Interviewer: The target is a nucleoside deaminase from Mycobacterium sp., with this sequence: MVLSEVDLQHLRRCVELARSALDYGHGPFGALLVGANGETLYEDHNRVTEDDQTLHAEIGVIRWAIANMAPVQRIRATVYTSCEPCPMCAGAHAWAGLGRIVYATSCAQLTCWLTEWQVPTPVAMLPVTTVAPRAVVDGPAHEFEEKLKSLYEARYRR

The starting design is an 85-residue minibinder: GVHLNTEGAENGADLRRAFEPLALEQHPVATDYLNAARASGSPELLQKAQETYALVDALSDIVEDYSDDEIEDVYEDFKEEQGLQ

Structure prediction before any mutation:
């Protein structure tokens, strides 16, 4: 349950990637893949378009891990993400056999803000552990709440 | 207790074939212990989680870092250190 300073450093990078996604016109979400030795292996951000709403930051990381890592490497890898994975990404993470998930803002936090701004979501924004009961999950990291809320507001609030 | 099942292993390639699925099988055991420890606050479950993660890490390191010939040498040293046959 305790986030280390290294965890917070990785989450800061996820927030930077979320900002980049927003600058490119995508949803403000970023993710990292970190191996057993603490090395960042891959970074991605949301790439959602009109034609493909499934291009979440976590999907990019998960697909890369499947293509590039043996199963024993995947179980020891950590996914850092700016926002708790939605049910699609949580399921994909579980099927990929990846390890720990660390997130900055929760699905509950995001849902609360989107509801306030009257923005619907196409899925029930269930907690990761409801979708993937065996997942080891740590978060939220409250120091990023205001920054991420401002990115979501810029993207979604009318 | 953790069981190392290397039944029928005669060389490093056989050992790799035993160690890899063992690591993959033990990982969810470790996560179950960890999640149960978090829910209960039990130091005994936390210790079991830590021990099982350590086993998964050791097996995974061997599989990832060593050639088949190197696995044979490392396993012989490991058996001597653990008092195994």
């Amino acid at each position: 349950m305790v986030l280390s300073e290294v965890d917070l450093q990785h989450l800061r990078r996820c927030v930077e990637l979320a900002r980049s996604a927003l600058d490119y016109g995508h949803g403000p979400f970023g993710a990292l893949l970190v191996g057993a030795n603490g090395e960042t292996l891959y970074e991605d951000h949301n790439r959602v378009t009109e034609d493909d709403q499934t291009l979440h930051a976590e999907i990019g990381v998960i697909r890369w891990a499947i293509a590039n890592m043996a199963p024993v490497q995947r179980i020891r890898a950590t996914v850092y993400t700016s926002c708790e994975p939605c049910p699609m990404c949580a399921g994909a993470h579980a099927w990929a056999g990846l390890g720990r998930i660390v997130y900055a803002t929760s699905c509950a936090q995001l849902t609360c803000w989107l509801t306030e701004w009257q923005v619907p979501t196409p899925v029930a924004m269930l907690p990761v552990t409801t979708v993937a009961p065996r997942a080891v999950v740590d978060g939220p990291a409250h120091e990023f709440e205001e920054k991420l809320k401002s990115l979501y507001e810029a993207r979604y609030r009318r | 207790g953790v069981h190392l099942n290397t039944e029928g292993a005669e060389n490093g390639a056989d050992l790799r074939r035993a160690f890899e699925p063992l690591a993959l099988e033990q990982h969810p055991v470790a996560t179950d212990y960890l999640n149960a420890a978090r829910a209960s606050g039990s130091p005994e479950l936390l210790q079991k989680a830590q021990e099982t993660y350590a086993l998964v890490d050791a097996l995974s390191d061997i599989v990832e870092d060593y050639s088949d010939d190197e696995i044979e040498d490392v396993y012989e040293d490991f058996k001597e250190e653990q008092g195994l046959q």

Designer: Every structure and every effect on binding discussed here is computed rather than measured.

Interviewer: With the starting design as the reference, does the binder mutation Asp57Gln favour binding or disfavour it?

Designer: The prediction is that it disfavours it. Asp57, on the binder's second helix, forms a salt bridge with the target's Arg76. Glutamine is polar but uncharged, and it hardly reaches that arginine. The likely cost is giving up a charge pair and getting nothing in return. Asp57 stays.

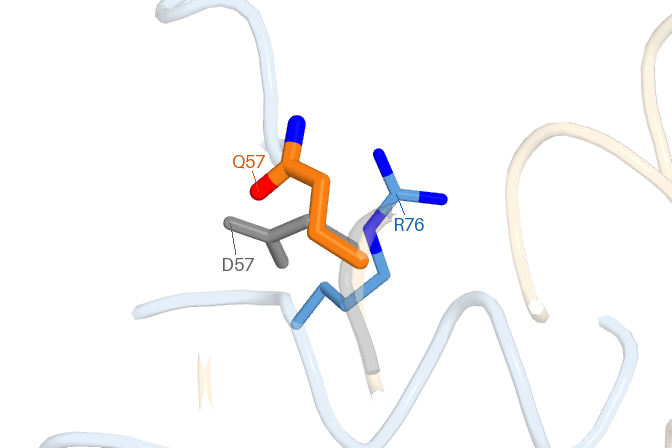
Asp57Gln beside the target's Arg76, with the old side chain in gray, the new one in orange and the target residue in blue. Each close-up shows one of several predicted models, with close polar atoms joined by dashes; the text goes by what most predictions agree on, which may be fewer bonds.

Interviewer: Does Ala23Val strengthen how the binder holds onto the target?

Designer: No, predicted binding gets much weaker. Ala23, on the binder's first helix, just grazes the target's Val72 and Ile75. The mutant cannot be placed reliably on the target, so there are no new contacts to interpret. Perhaps the branched valine needs more room than is available, or suits the helix less well than alanine. The reference is unchanged.

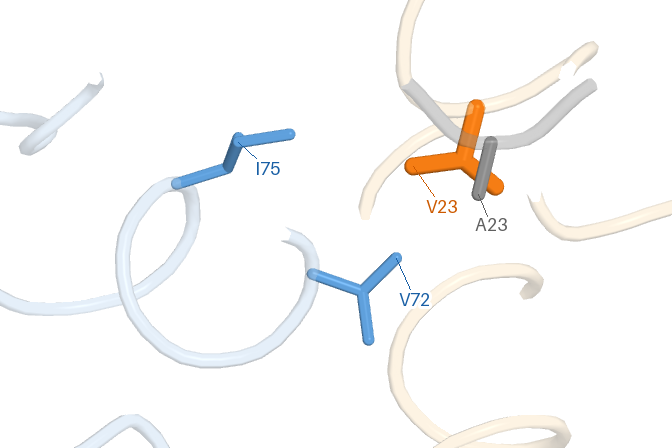
Ala23Val with the target's Val72 and Ile75.

Interviewer: Does the Pro28Arg mutant show enhanced affinity over the reference?

Designer: Yes, its predicted affinity is enhanced. Pro28, on the binder's first helix, has only a glancing contact with the target's Arg134, whereas the new arginine lies against it. The binder's Val63 also gains contact with the target's Val72. Two positive charges now sit close together, which would ordinarily be unfavourable, but the binder's Asp32 pairs with that same target arginine and may soften the repulsion. The gain could come from the added packing, or from relieving the helix of a proline. This mutant becomes the reference.

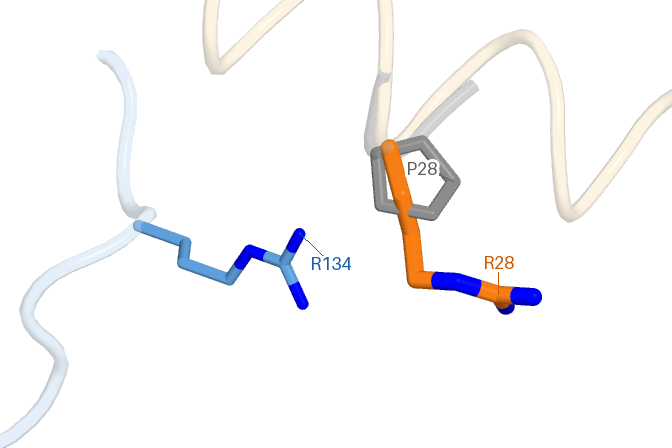
Pro28Arg with the target's Arg134.

Interviewer: What happens to binding of the target when the binder carries Glu20Asp?

Designer: Binding is expected to deteriorate. Glu20, on the binder's first helix, only brushes the target's Pro71 and Val72. The shorter aspartate does settle against Val72, but there are losses elsewhere. The binder's Asn35 loses its hydrogen bond to the target's backbone at Ala135, and the binder's Glu64 loses both its packing against the target's Val72 and its hydrogen bond to Gln73. This suggests a shift across the interface that costs more than the local contact earns. Glu20 is retained.

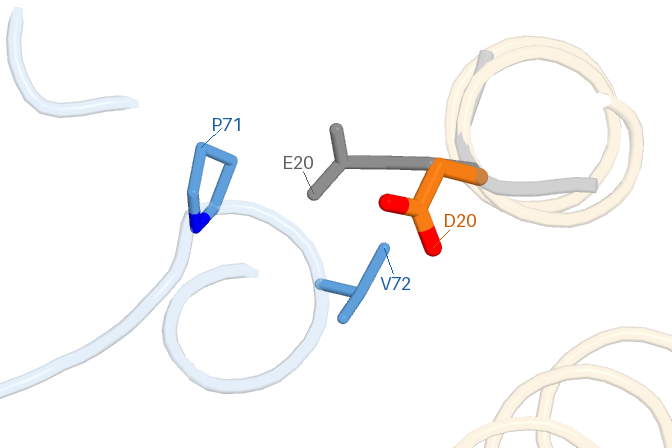
Glu20Asp with the target's Pro71 and Val72.

Interviewer: How is the thermodynamic favourability of binding affected by Asp57Trp?

Designer: As modelled, it is essentially unaffected. The salt bridge with the target's Arg76 disappears, but the large tryptophan ring rests against that arginine and reaches the target's Ala36 too. Packing plausibly makes up for the lost charge pair, a compensation that glutamine does not offer. With no clear gain, the reference keeps Asp57.

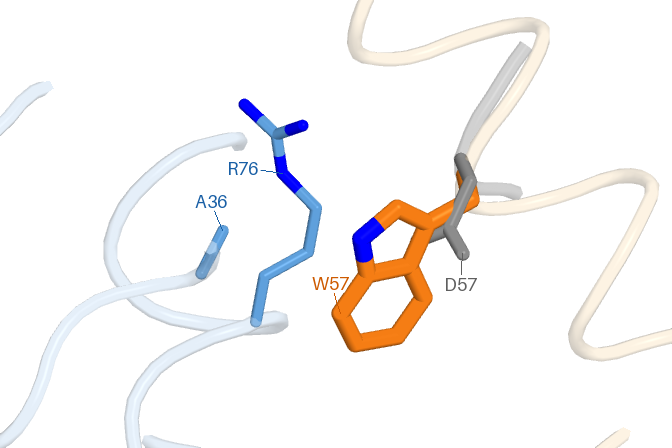
Asp57Trp with the target's Ala36 and Arg76.

Interviewer: Do Pro21Ala and Glu64Met together favour binding or disfavour it?

Designer: They are predicted to favour it. Position 21, on the binder's first helix, makes no lasting contact with the target as either proline or alanine. On the second helix, Glu64 lies against the target's Val72 and Gln73, hydrogen bonds to Gln73 and forms a salt bridge with Arg76. Methionine gives up those polar interactions, keeps the packing and extends it to the target's Ala70. The binder's Asp57 also gains packing against the target's Arg76, and its Ser60 against Val72, although its Asn35 loses the hydrogen bond to the target's Ala135 backbone.

A flexible, nonpolar side chain may suit this patch, and alanine may steady the first helix, but the mutations come together and neither can take the credit alone. Both join Pro28Arg in the reference.

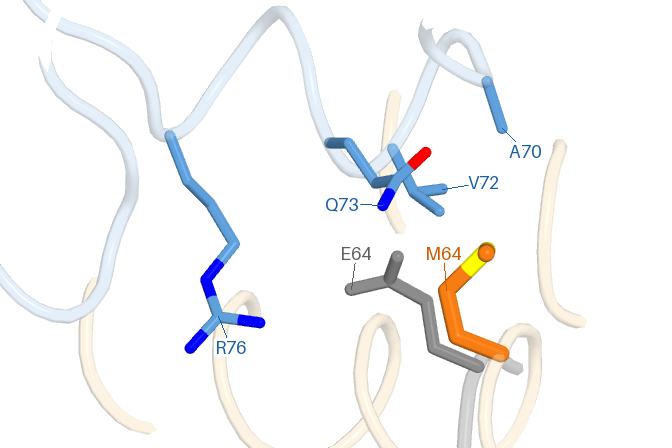
Glu64Met with the target's Ala70, Val72, Gln73 and Arg76.

Interviewer: Does Gln82Tyr strengthen the binder's hold on the target?

Designer: Yes, it strengthens computed binding. Position 82 is on the binder's third helix, and neither glutamine nor tyrosine has any consistent contact with the target, so the contacts do not explain the result. Tyr82 is carried forward into the reference.

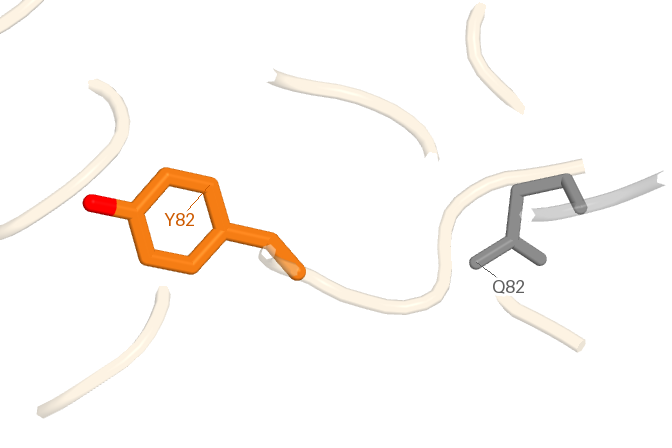
Gln82Tyr, with the old binder laid onto the new pose and no target residue close enough to be drawn.

Interviewer: Does the Met64Leu mutant show enhanced affinity over the reference?

Designer: No, its predicted affinity is comparable. Leucine still sits against the target's Val72 and Gln73 but no longer reaches Ala70. Packing is also lost between the binder's Glu20 and the target's Val72, and between the binder's Asp57 and the target's Arg76. Those contacts seem dispensable in this setting, perhaps because leucine covers the main part of the patch with similar nonpolar chemistry. Met64 remains in the reference.

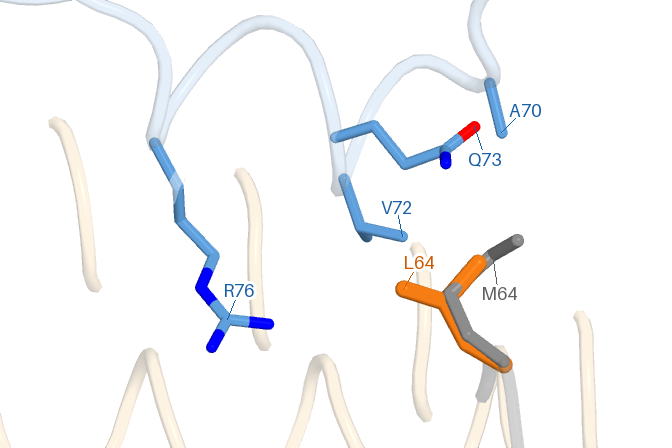
Met64Leu with the target's Ala70, Val72, Gln73 and Arg76.

Interviewer: What happens to binding when the binder carries both Leu24Trp and Met64Tyr?

Designer: It is predicted to deteriorate sharply. Leu24, on the binder's first helix, nestles against the target's Pro71, Val72 and Ile75, while the binder's Met64 covers the target's Ala70, Val72 and Gln73. The double mutant has no trustworthy bound arrangement. Two bulky aromatic rings may overcrowd the area around Val72, though the damage cannot be assigned to one or the other. Neither is kept.

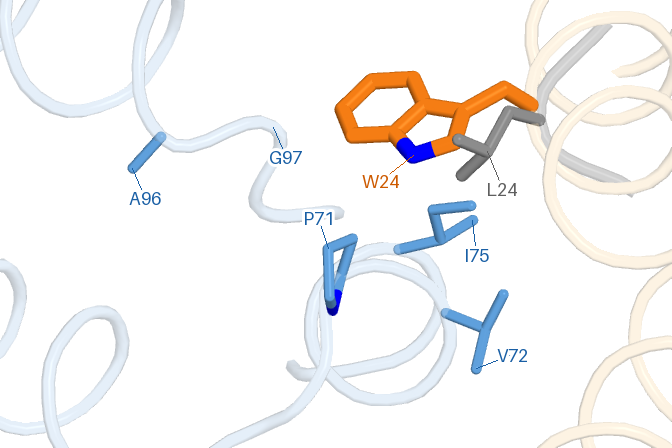
Leu24Trp with the target's Pro71, Val72, Ile75, Ala96 and Gly97.

Interviewer: How does Val56Leu affect the thermodynamic favourability of binding?

Designer: The computed favourability goes down a long way. Val56, on the binder's second helix, only skims the target's Ile75. Leucine makes fuller contact with it, but the binder's His27 loses its hydrogen bond to the backbone of that same isoleucine, and the binder's Glu20 comes away from the target's Val72. The longer side chain may act as a wedge, gaining a contact of its own while displacing others. The reference keeps Val56.

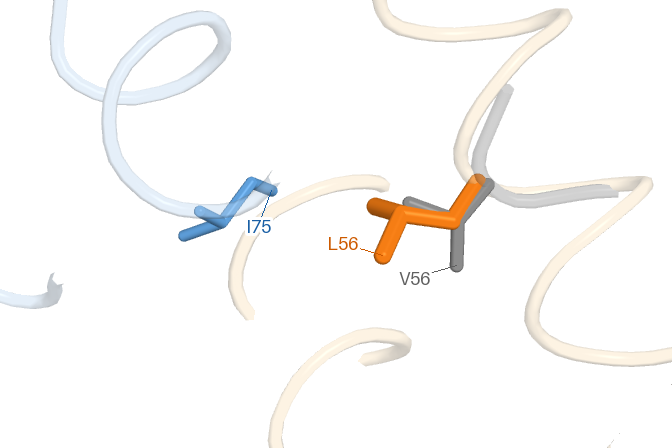
Val56Leu with the target's Ile75.

Interviewer: Does the combination of Leu24Glu and Asp61Glu favour binding or disfavour it?

Designer: It strongly disfavours it, according to the prediction. In the reference, the binder's Leu24 covers the target's nonpolar Pro71, Val72 and Ile75, and Asp61, on the binder's second helix, pairs with the target's Arg76. The mutant's position on the target is too uncertain to give contacts. Putting a charge against a hydrophobic patch is a plausible cause, since glutamate would have to shed water without finding a partner. Lengthening the acid at position 61 could also upset its salt bridge, and the two effects cannot be separated. Both mutations are dropped.

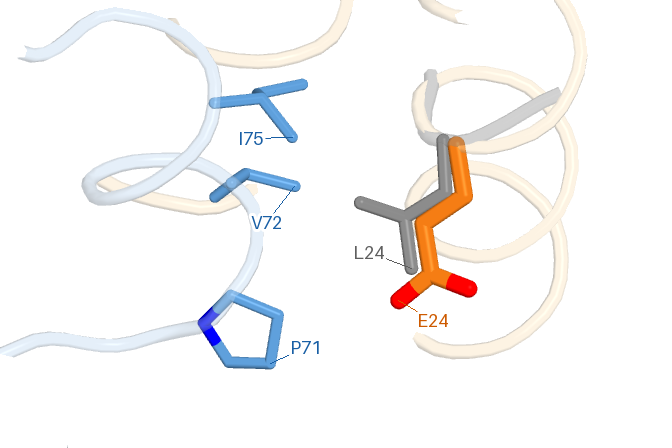
Leu24Glu with the target's Pro71, Val72 and Ile75, the mutant laid onto the earlier design's pose.

Interviewer: Does Glu20Leu strengthen how the binder holds onto the target?

Designer: No, modelled binding gets weaker. In the current reference, the binder's Glu20 rests against the target's Val72. Leucine, though more hydrophobic, makes only marginal contact with Pro71 and Val72. Since aspartate also fares worse, glutamate's reach may matter more here than charge or hydrophobicity alone. Glu20 stays.

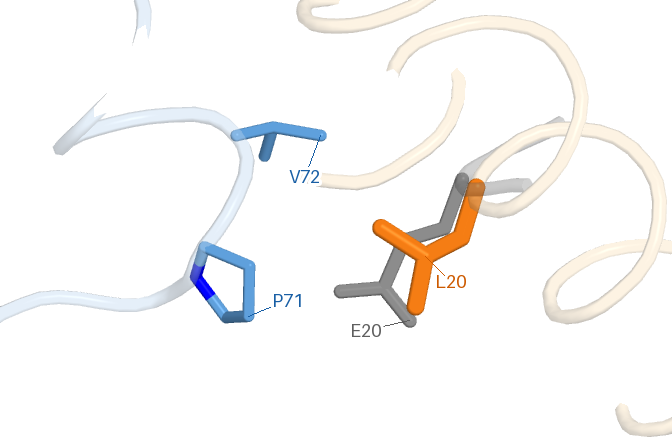
Glu20Leu with the target's Pro71 and Val72.

Interviewer: Does the Val56Phe mutant show enhanced affinity over the reference?

Designer: No, its expected affinity is greatly diminished. Where valine scarcely meets the target's Ile75, phenylalanine presses against Val72, Ile75 and Arg76. As with leucine, the binder's His27 loses its hydrogen bond to the target's backbone and its Glu20 leaves Val72. This time the binder's Thr31 also parts from the target's Val136. Both larger residues disturb the same contacts, which supports the idea that there is little spare room here. Val56 is retained.

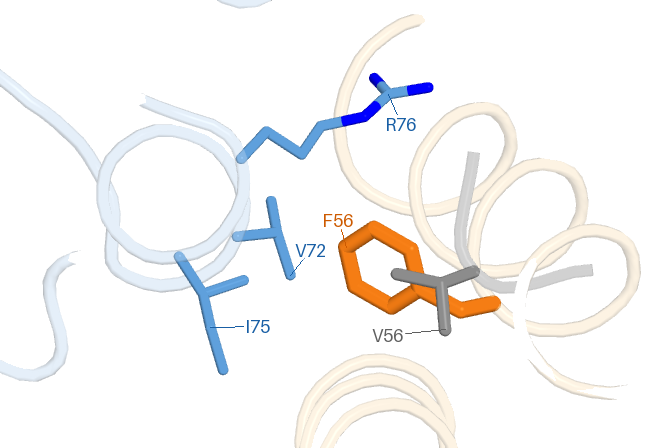
Val56Phe with the target's Val72, Ile75 and Arg76.

Interviewer: What happens to binding when the binder carries Ala23Glu and Leu24Phe?

Designer: Predicted binding deteriorates severely. These neighbours on the binder's first helix face the target's Val72 and Ile75, Ala23 loosely and Leu24 closely, with the leucine also meeting Pro71. No dependable complex emerges for the mutant. A charge beside the nonpolar patch, a rigid ring in place of leucine, or both could be responsible. The reference stands.

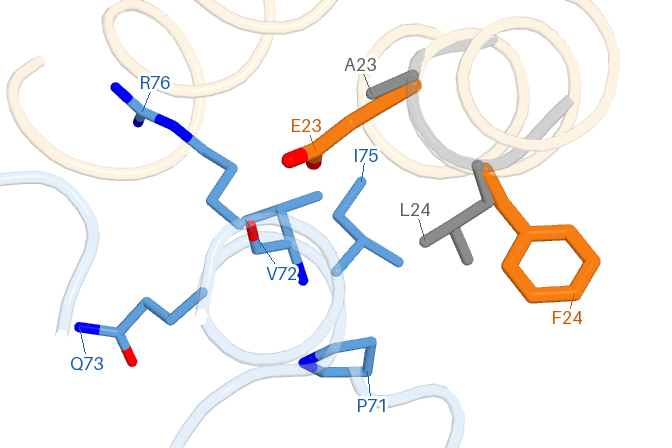
Leu24Phe and Ala23Glu with the target's Pro71, Val72, Gln73, Ile75 and Arg76, the mutant laid onto the earlier design's pose.

Interviewer: How is the thermodynamic favourability of binding affected by Arg38Val?

Designer: It is predicted to fall steeply. Arg38, on the binder's first helix, hydrogen bonds to the backbone of the target's Val137 and forms a salt bridge with Asp138, both on a strand. Valine is short and nonpolar, and it keeps no regular contact with the target. The binder's Asn35 also loses the hydrogen bond that it makes in the reference to the backbone of the target's Arg134. Arginine's length and charge appear to anchor this end of the helix, and Arg38 is kept.

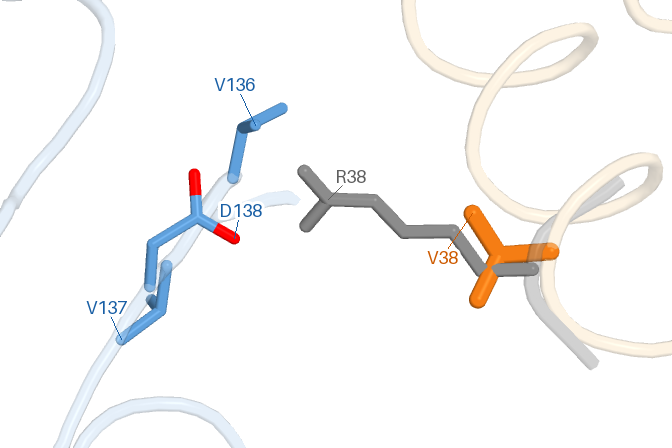
Arg38Val with the target's Val136, Val137 and Asp138.

Interviewer: Which design comes out best overall?

Designer: The one carrying Pro21Ala, Pro28Arg, Glu64Met and Gln82Tyr. It is predicted to bind far better than the starting design, and its interface is modelled with confidence.

Its sequence is: GVHLNTEGAENGADLRRAFEALALEQHRVATDYLNAARASGSPELLQKAQETYALVDALSDIVMDYSDDEIEDVYEDFKEEYGLQ

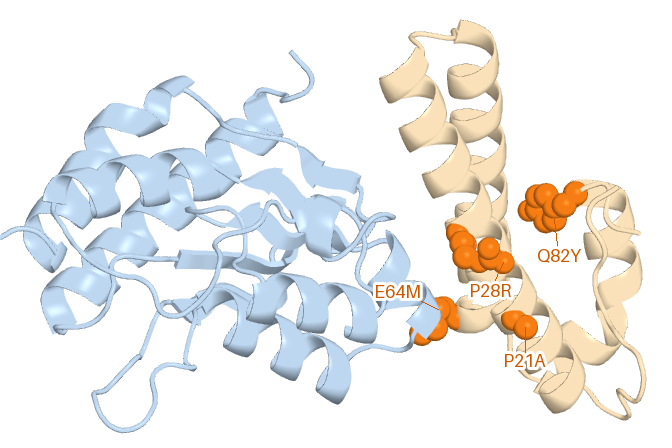
The whole final complex, with the target in pale blue, the binder in pale orange and the side chains that differ from the start as orange spheres.

Interviewer: What does this target want from a binder?

Designer: The predictions favour a binder that engages two areas. The first is the target's helical stretch from Pro71 to Arg76. Its nonpolar surface is met by the binder's Leu24 and Val63, with methionine or leucine at position 64 and glutamate at position 20, while the binder's His27 hydrogen bonds to the target's Ile75 backbone. The target's Arg76 is held by the binder's acidic Asp57 and Asp61, with Ser60 alongside. Tryptophan can stand in at position 57, but glutamine does less well.

The second area is the target's loop and strand from Arg134 to Asp138. Here the predictions favour a long, positive side chain at binder position 38, as arginine provides. The binder's Thr31 and Leu34 cover the target's Val136, and its Arg28, Asp32 and Asn35 meet the target's Arg134 through packing, a salt bridge and a backbone hydrogen bond, respectively. The binder's Ala21 and Tyr82 belong to the favoured design without a direct role at the interface.

On the binder, the predictions argue against enlarging Val56, putting valine at position 23 or 38, or swapping Glu20 for aspartate or leucine. Aromatic or acidic replacements for Leu24 also look risky, though each appears only alongside another mutation. Above all, a new contact is not favoured when it comes at the expense of the existing hydrogen bonds and packing together, as happens with the larger side chains at position 56.